# Editing an antibody Fv against an antibiotic biosynthesis monooxygenase

The target is an antibiotic biosynthesis monooxygenase from Alphaproteobacteria.

Target sequence: MILERALITVKPGQAEAFKAAFALARPHIEGSKGCRKVEMRPGIENPEDFLLLVWWDMLEDHTVGFRQSDAFTQWRAILGPLFAAPPAVVHHEEPL

Starting Fv, numbered sequentially along each chain: VH: QVQLVQSGAEVKKPGASVKVSCRASGYTFTRHITSWVRQAPGQGLEWMGWIKATDGEADYSQKLQGRVTMTTDTSTNTVYMELRTLQSDDTAVYYCARLTFKVVDGNIIIEMDVWGQGTTVTVSS VL: DVVMTQSPLSLPVTLGQPASISCRSSQSVDESLPLNDLNWFQQGPGQSPRRLIYKVSNRDSGVPDRFSGSGSGTDFTLKISRVEAEDVGVYYCMQLKLLRWTFGGGTKVEIK

Structure prediction before any mutation:
């Protein structure tokens, strides 16, 4: 199991819209093959920064499976207009 | 076939509660949000709230906050809407509807694309 | 929540003449924001509501070009350039902001 970590900055003034948009978008990623859990955390120091954490069975479930799916198209269509910049996405192995 | 089927008509007295069911079929219930809307006789539509099928998180209209509760049962693909402390002006047809979105000419359009048949609730003394 | 106020409540119109329906919101609606919307719906007798206009001024698929929407901020208008017999029904404005909907009270259009 691997962890996707995405740092998301939303457009100025759009934090509440992003929370609403995530409610609409969330089922698309949660329903994807190999997705075990999704968390979206608003930033404390800057409420327009968000931390997305996604637990995947395998890296390729995210990077190939989800990224090439209709679910990703829906996810991007809902959330993408609210991004100030491309999300910074990395992956992590199991905890030590 | 995408369908939402609601429970039957109800007659209630003021102060009572009503719980309307909405059973989904023909789509992946856990991937959608279900909205509730009502229409009183001779009046316009009123949005009541929505609920996420995945975790039961809900949001309610300001007018109904505190009187309405929505719940889901994912084992039966059913949404419930309970309205408490009924008054005569709660007499209406109550609809559940599936939320969806589409992209049209670069615009995100959020809509209620499939509606239940409606449940008439009559509140009278 | 945003309150939507429509006028007139009843609009008798001579066939072939223009009609204009007004909708005012208690808060500004900025349809350029991705999840905000201002719609116009038509509900014929015994029928489900049908969307005519989205994002203030865009006609939905299959909607005749005699329907047009305009406005910004808190003031919005639906116009029918030439009313036809099939246009009878109740018209509603609807706003969407932060996944919260509110509807206008409706305008009944009739042929006189």
């Amino acid at each position: 199991m691997i962890l996707e970590r995405a740092l998301i900055t939303v457009k100025p003034g759009q934090a509440e819209a992003f929370k609403a948009a995530f409610a609409l978008a969330r089922p698309h990623i949660e329903g994807s093959k190999g997705c075990r859990k999704v968390e979206m955390r608003p930033g404390i120091e800057n409420p327009e920064d968000f931390l997305l954490l996604v637990w995947w069975d395998m890296l390729e479930d995210h990077t190939v499976g989800f990224r090439q799916s209709d679910a990703f198209t829906q996810w991007r269509a809902i959330l993408g207009p609210l991004f100030a910049a491309p999300p910074a996405v990395v992956h992590h192995e199991e905890p030590l | 076939q995408v369908q939402l089927v609601q429970s039957g008509a109800e007659v209630k007295k003021p102060g009572a509660s009503v719980k309307v069911s909405c059973r989904a079929s023909g789509y992946t219930f856990t991937r959608h949000i279900t909205s509730w809307v009502r229409q009183a006789p001779g009046q316009g539509l009123e949005w009541m709230g929505w609920i996420k099928a995945t975790d039961g998180e809900a949001d309610y209209s300001q007018k109904l906050q505190g009187r309405v509760t929505m719940t889901t049962d994912t084992s039966t693909n059913t949404v419930y809407m309970e309205l408490r402390t009924l008054q005569s002006d709660d007499t209406a047809v109550y609809y559940c509807a599936r939320l969806t979105f589409k992209v049209v000419d670069g615009n995100i359009i959020i809509e209620m694309d499939v509606w239940g048949q409606g449940t008439t609730v009559t509140v009278s003394s | 929540d945003v309150v939507m106020t429509q006028s007139p409540l009843s609009l008798p119109v001579t066939l072939g003449q223009p009609a204009s329906i007004s909708c005012r919101s208690s808060q500004s609606v900025d349809e350029s924001l991705p999840l905000n919307d201002l719609n116009w719906f038509q509900q014929g007798p015994g029928q489900s509501p049908r969307r005519l206009i989205y994002k203030v001024s865009n006609r939905d698929s299959g909607v005749p070009d005699r329907f047009s929407g305009s406005g910004s901020g808190t003031d919005f208008t639906l116009k029918i350039s030439r009313v036809e017999a099939e246009d009878v029904g109740v018209y509603y404005c609807m706003q969407l902001k932060l996944l919260r909907w509110t509807f206008g009270g409706g305008t009944k259009v009739e042929i006189k």

Every structure and outcome here comes from a prediction model, with no binding measured.

## VH arginine 31 to asparagine and threonine 54 to proline; VL leucine 99 to tyrosine

The modelled interaction gets weaker. These edits touch CDR-H1, CDR-H2 and CDR-L3, but neither this candidate nor the starting design docks reliably, so contacts cannot explain the drop. The start remains the template.

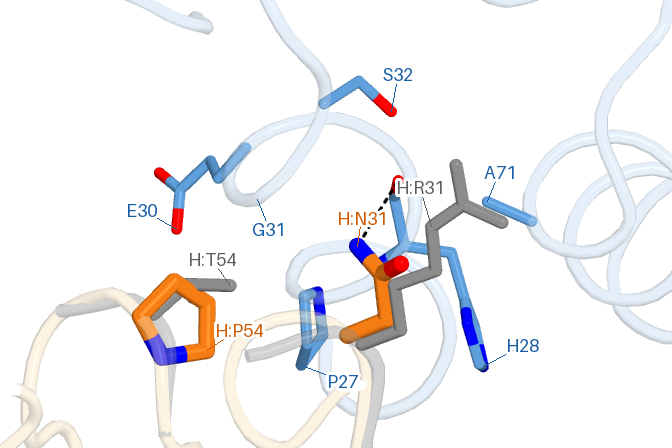
VH arginine 31 to asparagine and threonine 54 to proline near target Pro27, His28 and Glu30, with the old binder overlaid on the new pose (old side chains gray, new orange, target blue). Here and below, any dashes link polar atoms that lie close in one sampled model; the discussion ignores those that don't recur across predictions.

## VH isoleucine 33 to phenylalanine and alanine 53 to serine; VL leucine 33 to aspartate and leucine 98 to alanine

This candidate scores below the template and is dropped. It gives up two greasy leucines in CDR-L1 and CDR-L3, but with the placement still uncertain, the cause is unclear.

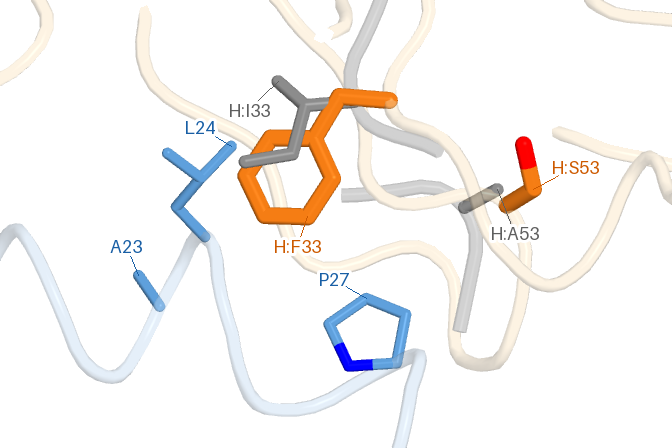
VH isoleucine 33 to phenylalanine and alanine 53 to serine, with target Ala23, Leu24 and Pro27.

## VH arginine 31 to leucine, lysine 52 to alanine, threonine 54 to serine and phenylalanine 101 to tyrosine

These edits are expected to enhance affinity, and all four enter the template. A credible pose now appears. In CDR-H3, VH Tyr101 lies against target Leu24, Gln74 and Ile78 and hydrogen bonds to Gln74, using a polar capacity that phenylalanine's side chain lacks.

VH Leu31 rests on target Pro27, a natural nonpolar pairing, and VH Ser54 hydrogen bonds to target Glu30. VH Ala52 makes no lasting contact. Any of the four could contribute to the gain.

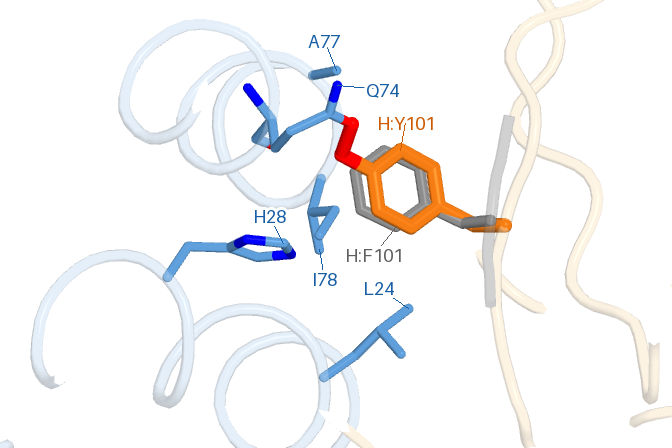
VH phenylalanine 101 to tyrosine, with target Leu24, His28, Gln74 and Ile78.

## VH threonine 30 to proline, leucine 31 to alanine, isoleucine 33 to threonine and aspartate 55 to threonine

By the model, this candidate is far less likely to bind, and it has no dependable pose. In the template, VH Thr30 grazes target Pro27, while VH Leu31 and Ile33 cover target Pro27 and Leu24. Smaller side chains plausibly strip away that hydrophobic cover. VH Asp55 also forms a salt bridge with target Arg26, which neutral threonine cannot. The template stays.

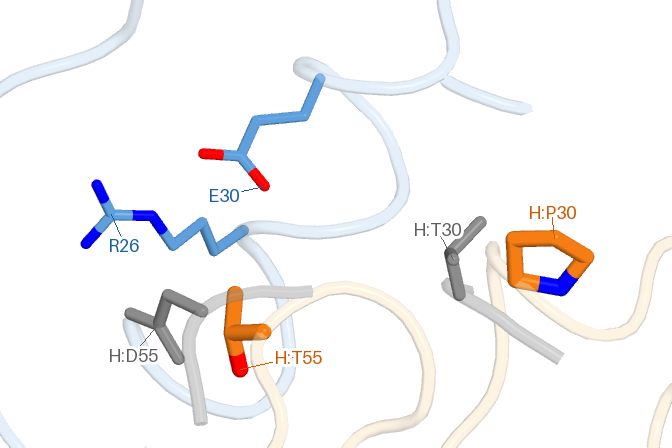
VH aspartate 55 to threonine and threonine 30 to proline, with target Arg26 and Glu30.

## VH histidine 32 to tyrosine and tyrosine 101 to threonine; VL leucine 33 to isoleucine and leucine 99 to phenylalanine

The set is predicted to be damaging and is discarded. Docking becomes uncertain, perhaps because threonine is too short to replace VH Tyr101 against target Leu24, Gln74 and Ile78. Phenylalanine could also crowd the spot where VL Leu99 meets target Ala20. The other sites offer fewer clues: VH His32 has no stable contact, and VL Leu33 only brushes target Gln14.

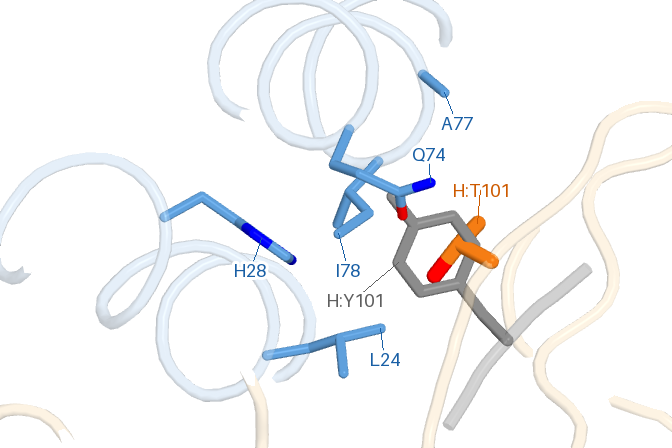
VH tyrosine 101 to threonine, with target Leu24, His28, Gln74 and Ile78.

## VH threonine 30 to tyrosine and serine 54 to arginine

The modelled interaction gets much weaker, so neither edit is kept. Both add bulk where small residues sit in the template, VH Thr30 beside target Pro27 and VH Ser54 hydrogen bonded to target Glu30. Arginine could in principle suit that glutamate, but no trustworthy pose emerges, and the two effects cannot be separated.

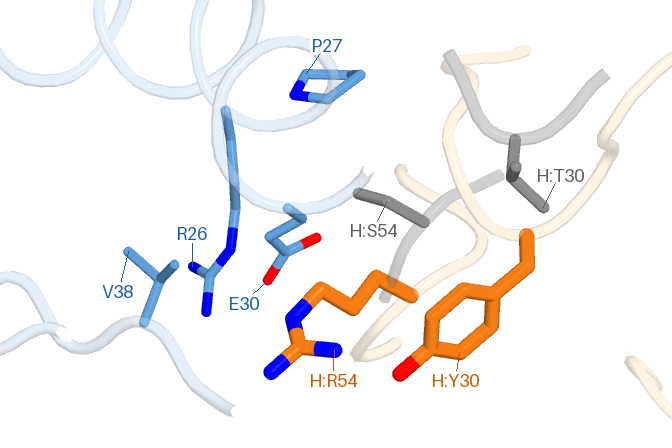
VH serine 54 to arginine and threonine 30 to tyrosine, with target Arg26, Pro27 and Glu30.

## VH leucine 31 to serine, histidine 32 to arginine, aspartate 55 to glutamate and tyrosine 101 to leucine

This combination is expected to reduce affinity sharply and is set aside. The model cannot place it with confidence. Glutamate preserves the charge facing target Arg26, and VH His32 has no steady partner to lose. Likelier costs are the nonpolar contact of VH Leu31 with target Pro27 and the hydrogen bond from VH Tyr101 to target Gln74.

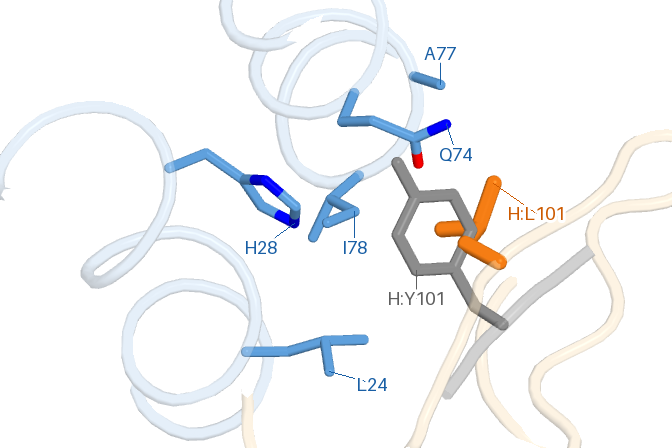
VH tyrosine 101 to leucine, with target Leu24, His28, Gln74 and Ile78.

## VH tryptophan 50 to isoleucine and aspartate 55 to serine

The candidate scores above the template and replaces it. Both CDR-H2 sites actually lose contact: VH Ile50 does not reach target Ala23 as tryptophan does, and VH Ser55 merely skims target Arg26 where aspartate forms a salt bridge.

Elsewhere, VH Val103 gains target Ala77, while VH Tyr101 leaves target Leu24 and now hydrogen bonds to both His28 and Gln74. A reseating of CDR-H3 may therefore explain the gain, and that salt bridge appears dispensable.

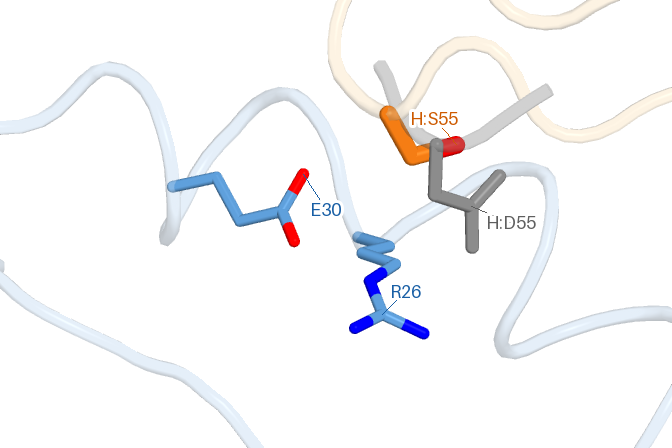
VH aspartate 55 to serine, with target Arg26 and Glu30.

## VH leucine 31 to methionine and tyrosine 101 to tryptophan; VL leucine 99 to valine

These edits are predicted to be severely damaging, and the template is unchanged. Plenty of contact remains. VH Met31 trades target Pro27 for Ala71 and a backbone hydrogen bond to His28, and VH Ile33 gains target Leu24 and Pro27. VL Val99 keeps leucine's partners, target Ala20 and Leu24.

VH Trp101 lies against target Leu24, His28 and Ile78, but tyrosine's hydrogen bonds to His28 and Gln74 are gone. Extra aromatic surface may be a poor substitute for a well-placed hydroxyl.

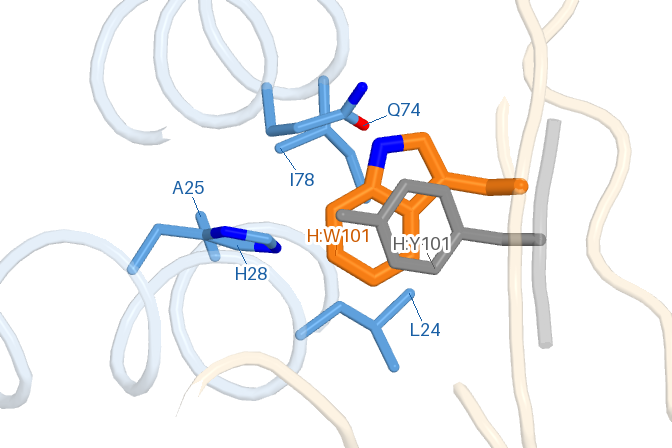
VH tyrosine 101 to tryptophan, with target Leu24, His28, Gln74 and Ile78.

## VH serine 54 to asparagine and tyrosine 101 to methionine; VL leucine 98 to glutamate and leucine 99 to methionine

Predicted affinity falls steeply, and the candidate is dropped with no reliable pose. VL Leu98 sits against target Glu16 and Ala17, so glutamate there risks charge repulsion. Methionine cannot reproduce the hydrogen bonds of VH Tyr101. The milder swaps may also disturb VH Ser54 at target Pro27 and Glu30, and VL Leu99 at target Ala20 and Leu24.

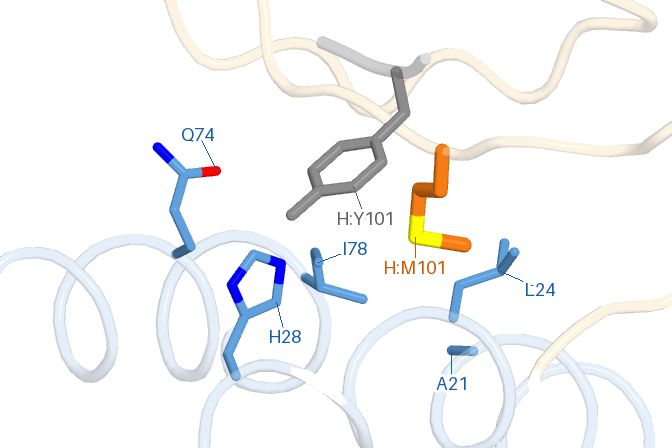
VH tyrosine 101 to methionine, with target Leu24, His28, Gln74 and Ile78.

## VH threonine 30 to proline, leucine 31 to tryptophan and tyrosine 101 to asparagine; VL leucine 98 to threonine

The model finds this candidate much less likely to bind, and nothing carries forward. Its placement is unresolved. Asparagine can hydrogen bond, but probably lacks the reach of VH Tyr101 and its ring against target Ile78. Proline and tryptophan may distort CDR-H1 beside target Pro27, while VL Thr98 offers less nonpolar surface to target Glu16 and Ala17.

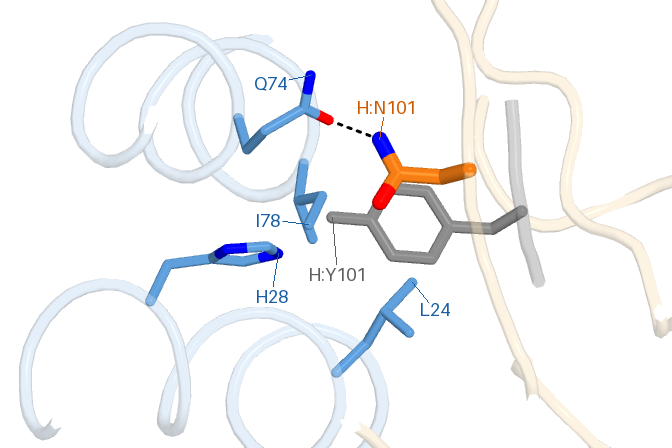
VH tyrosine 101 to asparagine, with target Leu24, His28, Gln74 and Ile78.

## VH serine 54 to tyrosine and tyrosine 101 to leucine; VL leucine 98 to phenylalanine

This candidate scores far below the template, which stays. Again there is no convincing pose. VH Leu101 could suit target Ile78 but has no polar group for His28 or Gln74. The new rings may also fit poorly where VH Ser54 meets target Glu30 and VL Leu98 meets target Glu16 and Ala17.

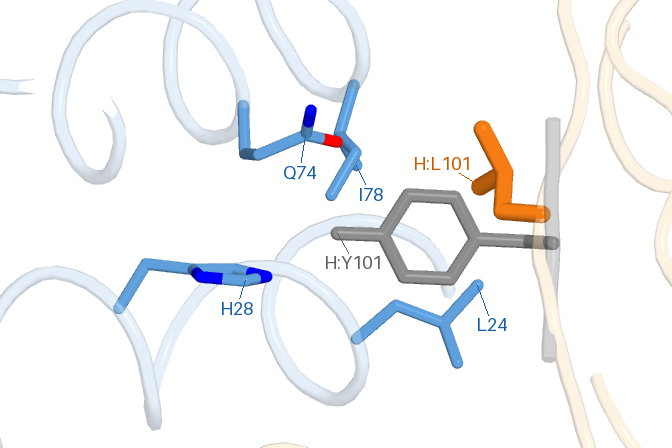
VH tyrosine 101 to leucine, with target Leu24, His28, Gln74 and Ile78.

## VH isoleucine 50 to tryptophan, threonine 100 to serine, glycine 106 to asparagine and isoleucine 110 to valine

The modelled interaction gets stronger, making this the new template. Restored VH Trp50 reaches target Ala23 again, suggesting that its earlier removal is not what helped. In CDR-H3, VH Asn106 supplies a side chain to rest on target Pro81, which glycine hardly reaches. VH Val110 has less contact with target Leu24 than isoleucine, and VH position 100 has no steady contact either way. The two added contacts plausibly outweigh the loss.

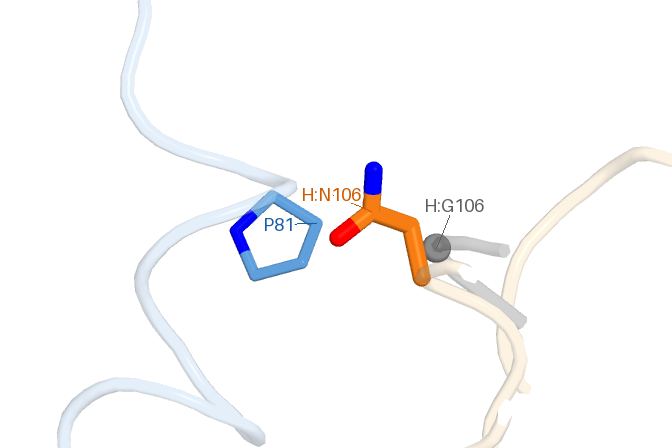
VH glycine 106 to asparagine, with target Pro81.

## VH isoleucine 33 to threonine and asparagine 106 to methionine

The pair is expected to reduce affinity greatly and is not kept. VH Ile33 sits against target Ala23, a contact that the smaller, more polar threonine loses. VH Met106, although longer than asparagine, makes only glancing contact with target Pro81. Both sites seem to need a close fit, though either could dominate the loss.

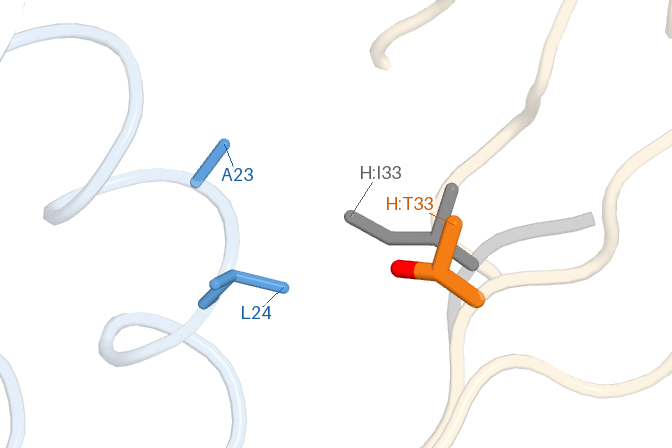
VH isoleucine 33 to threonine, with target Ala23 and Leu24.

## VH alanine 53 to proline and serine 54 to arginine; VL lysine 97 to arginine

These edits are predicted to be advantageous, and all three are kept. VH Pro53 settles against target Pro27, where alanine has no stable contact, and may stiffen CDR-H2. VH Arg54 lies along target Glu30 in place of serine's hydrogen bond; the charges are complementary, but no salt bridge is modelled. VH Val103 gains target Ile78, while VL position 97 still has no steady partner.

VH Arg54 also appears in the poorly scoring candidate with VH Tyr30, so either that tyrosine is the problem or arginine depends on its surroundings.

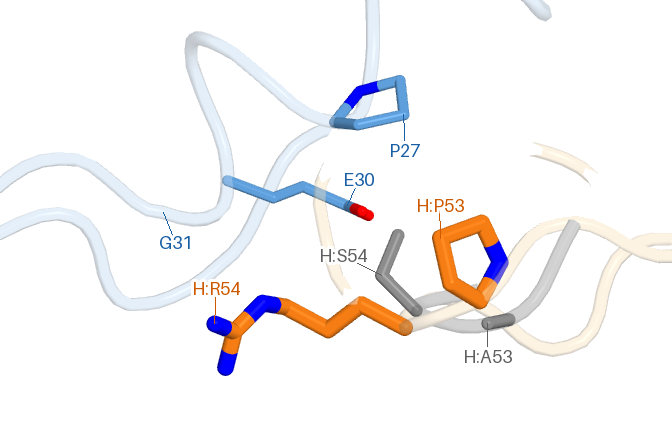
VH serine 54 to arginine and alanine 53 to proline, with target Pro27, Glu30 and Gly31.

## What the predictions favor

That candidate is the best overall, scoring far above the start with a confidently modelled interface.

Final sequence: VH: QVQLVQSGAEVKKPGASVKVSCRASGYTFTLHITSWVRQAPGQGLEWMGWIAPRSGEADYSQKLQGRVTMTTDTSTNTVYMELRTLQSDDTAVYYCARLSYKVVDNNIIVEMDVWGQGTTVTVSS VL: DVVMTQSPLSLPVTLGQPASISCRSSQSVDESLPLNDLNWFQQGPGQSPRRLIYKVSNRDSGVPDRFSGSGSGTDFTLKISRVEAEDVGVYYCMQLRLLRWTFGGGTKVEIK

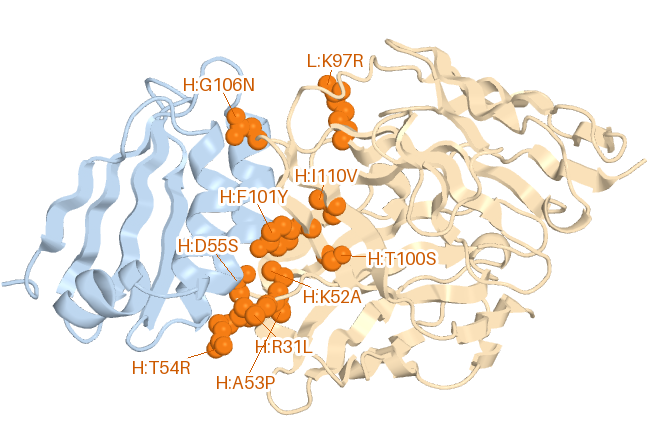
The final complex, with the target pale blue, the binder pale orange and side chains that differ from the start as orange spheres.

The predictions favor close, mostly nonpolar contact with a helical surface. VH Ile33 covers target Ala23 and Leu24, VH Trp50 meets Ala23, and VH Pro53 and Leu31 meet Pro27 and His28, respectively. VL Leu35, Leu98 and Leu99 cover the target's Glu16 to Leu24 stretch. VH Val103, VH Asn106 and VL Pro34 fit against the target's Ala77 to Leu82 stretch.

At VH position 101, the model prefers tyrosine, with its ring on target Ile78 and hydrogen bonds to His28 and Gln74. Every candidate replacing it scores lower, though always alongside other edits. Charge is favored where it complements the target: VH Glu57 forms a salt bridge with Arg26, VH Ser55 suffices beside it, and VH Arg54 meets Glu30.

The predictions argue against replacing VH Tyr101, shrinking VH Leu31 or Ile33 to small or polar residues, placing proline or tyrosine at VH position 30, and putting an acid opposite target Glu16. Each caution rests on combined edits.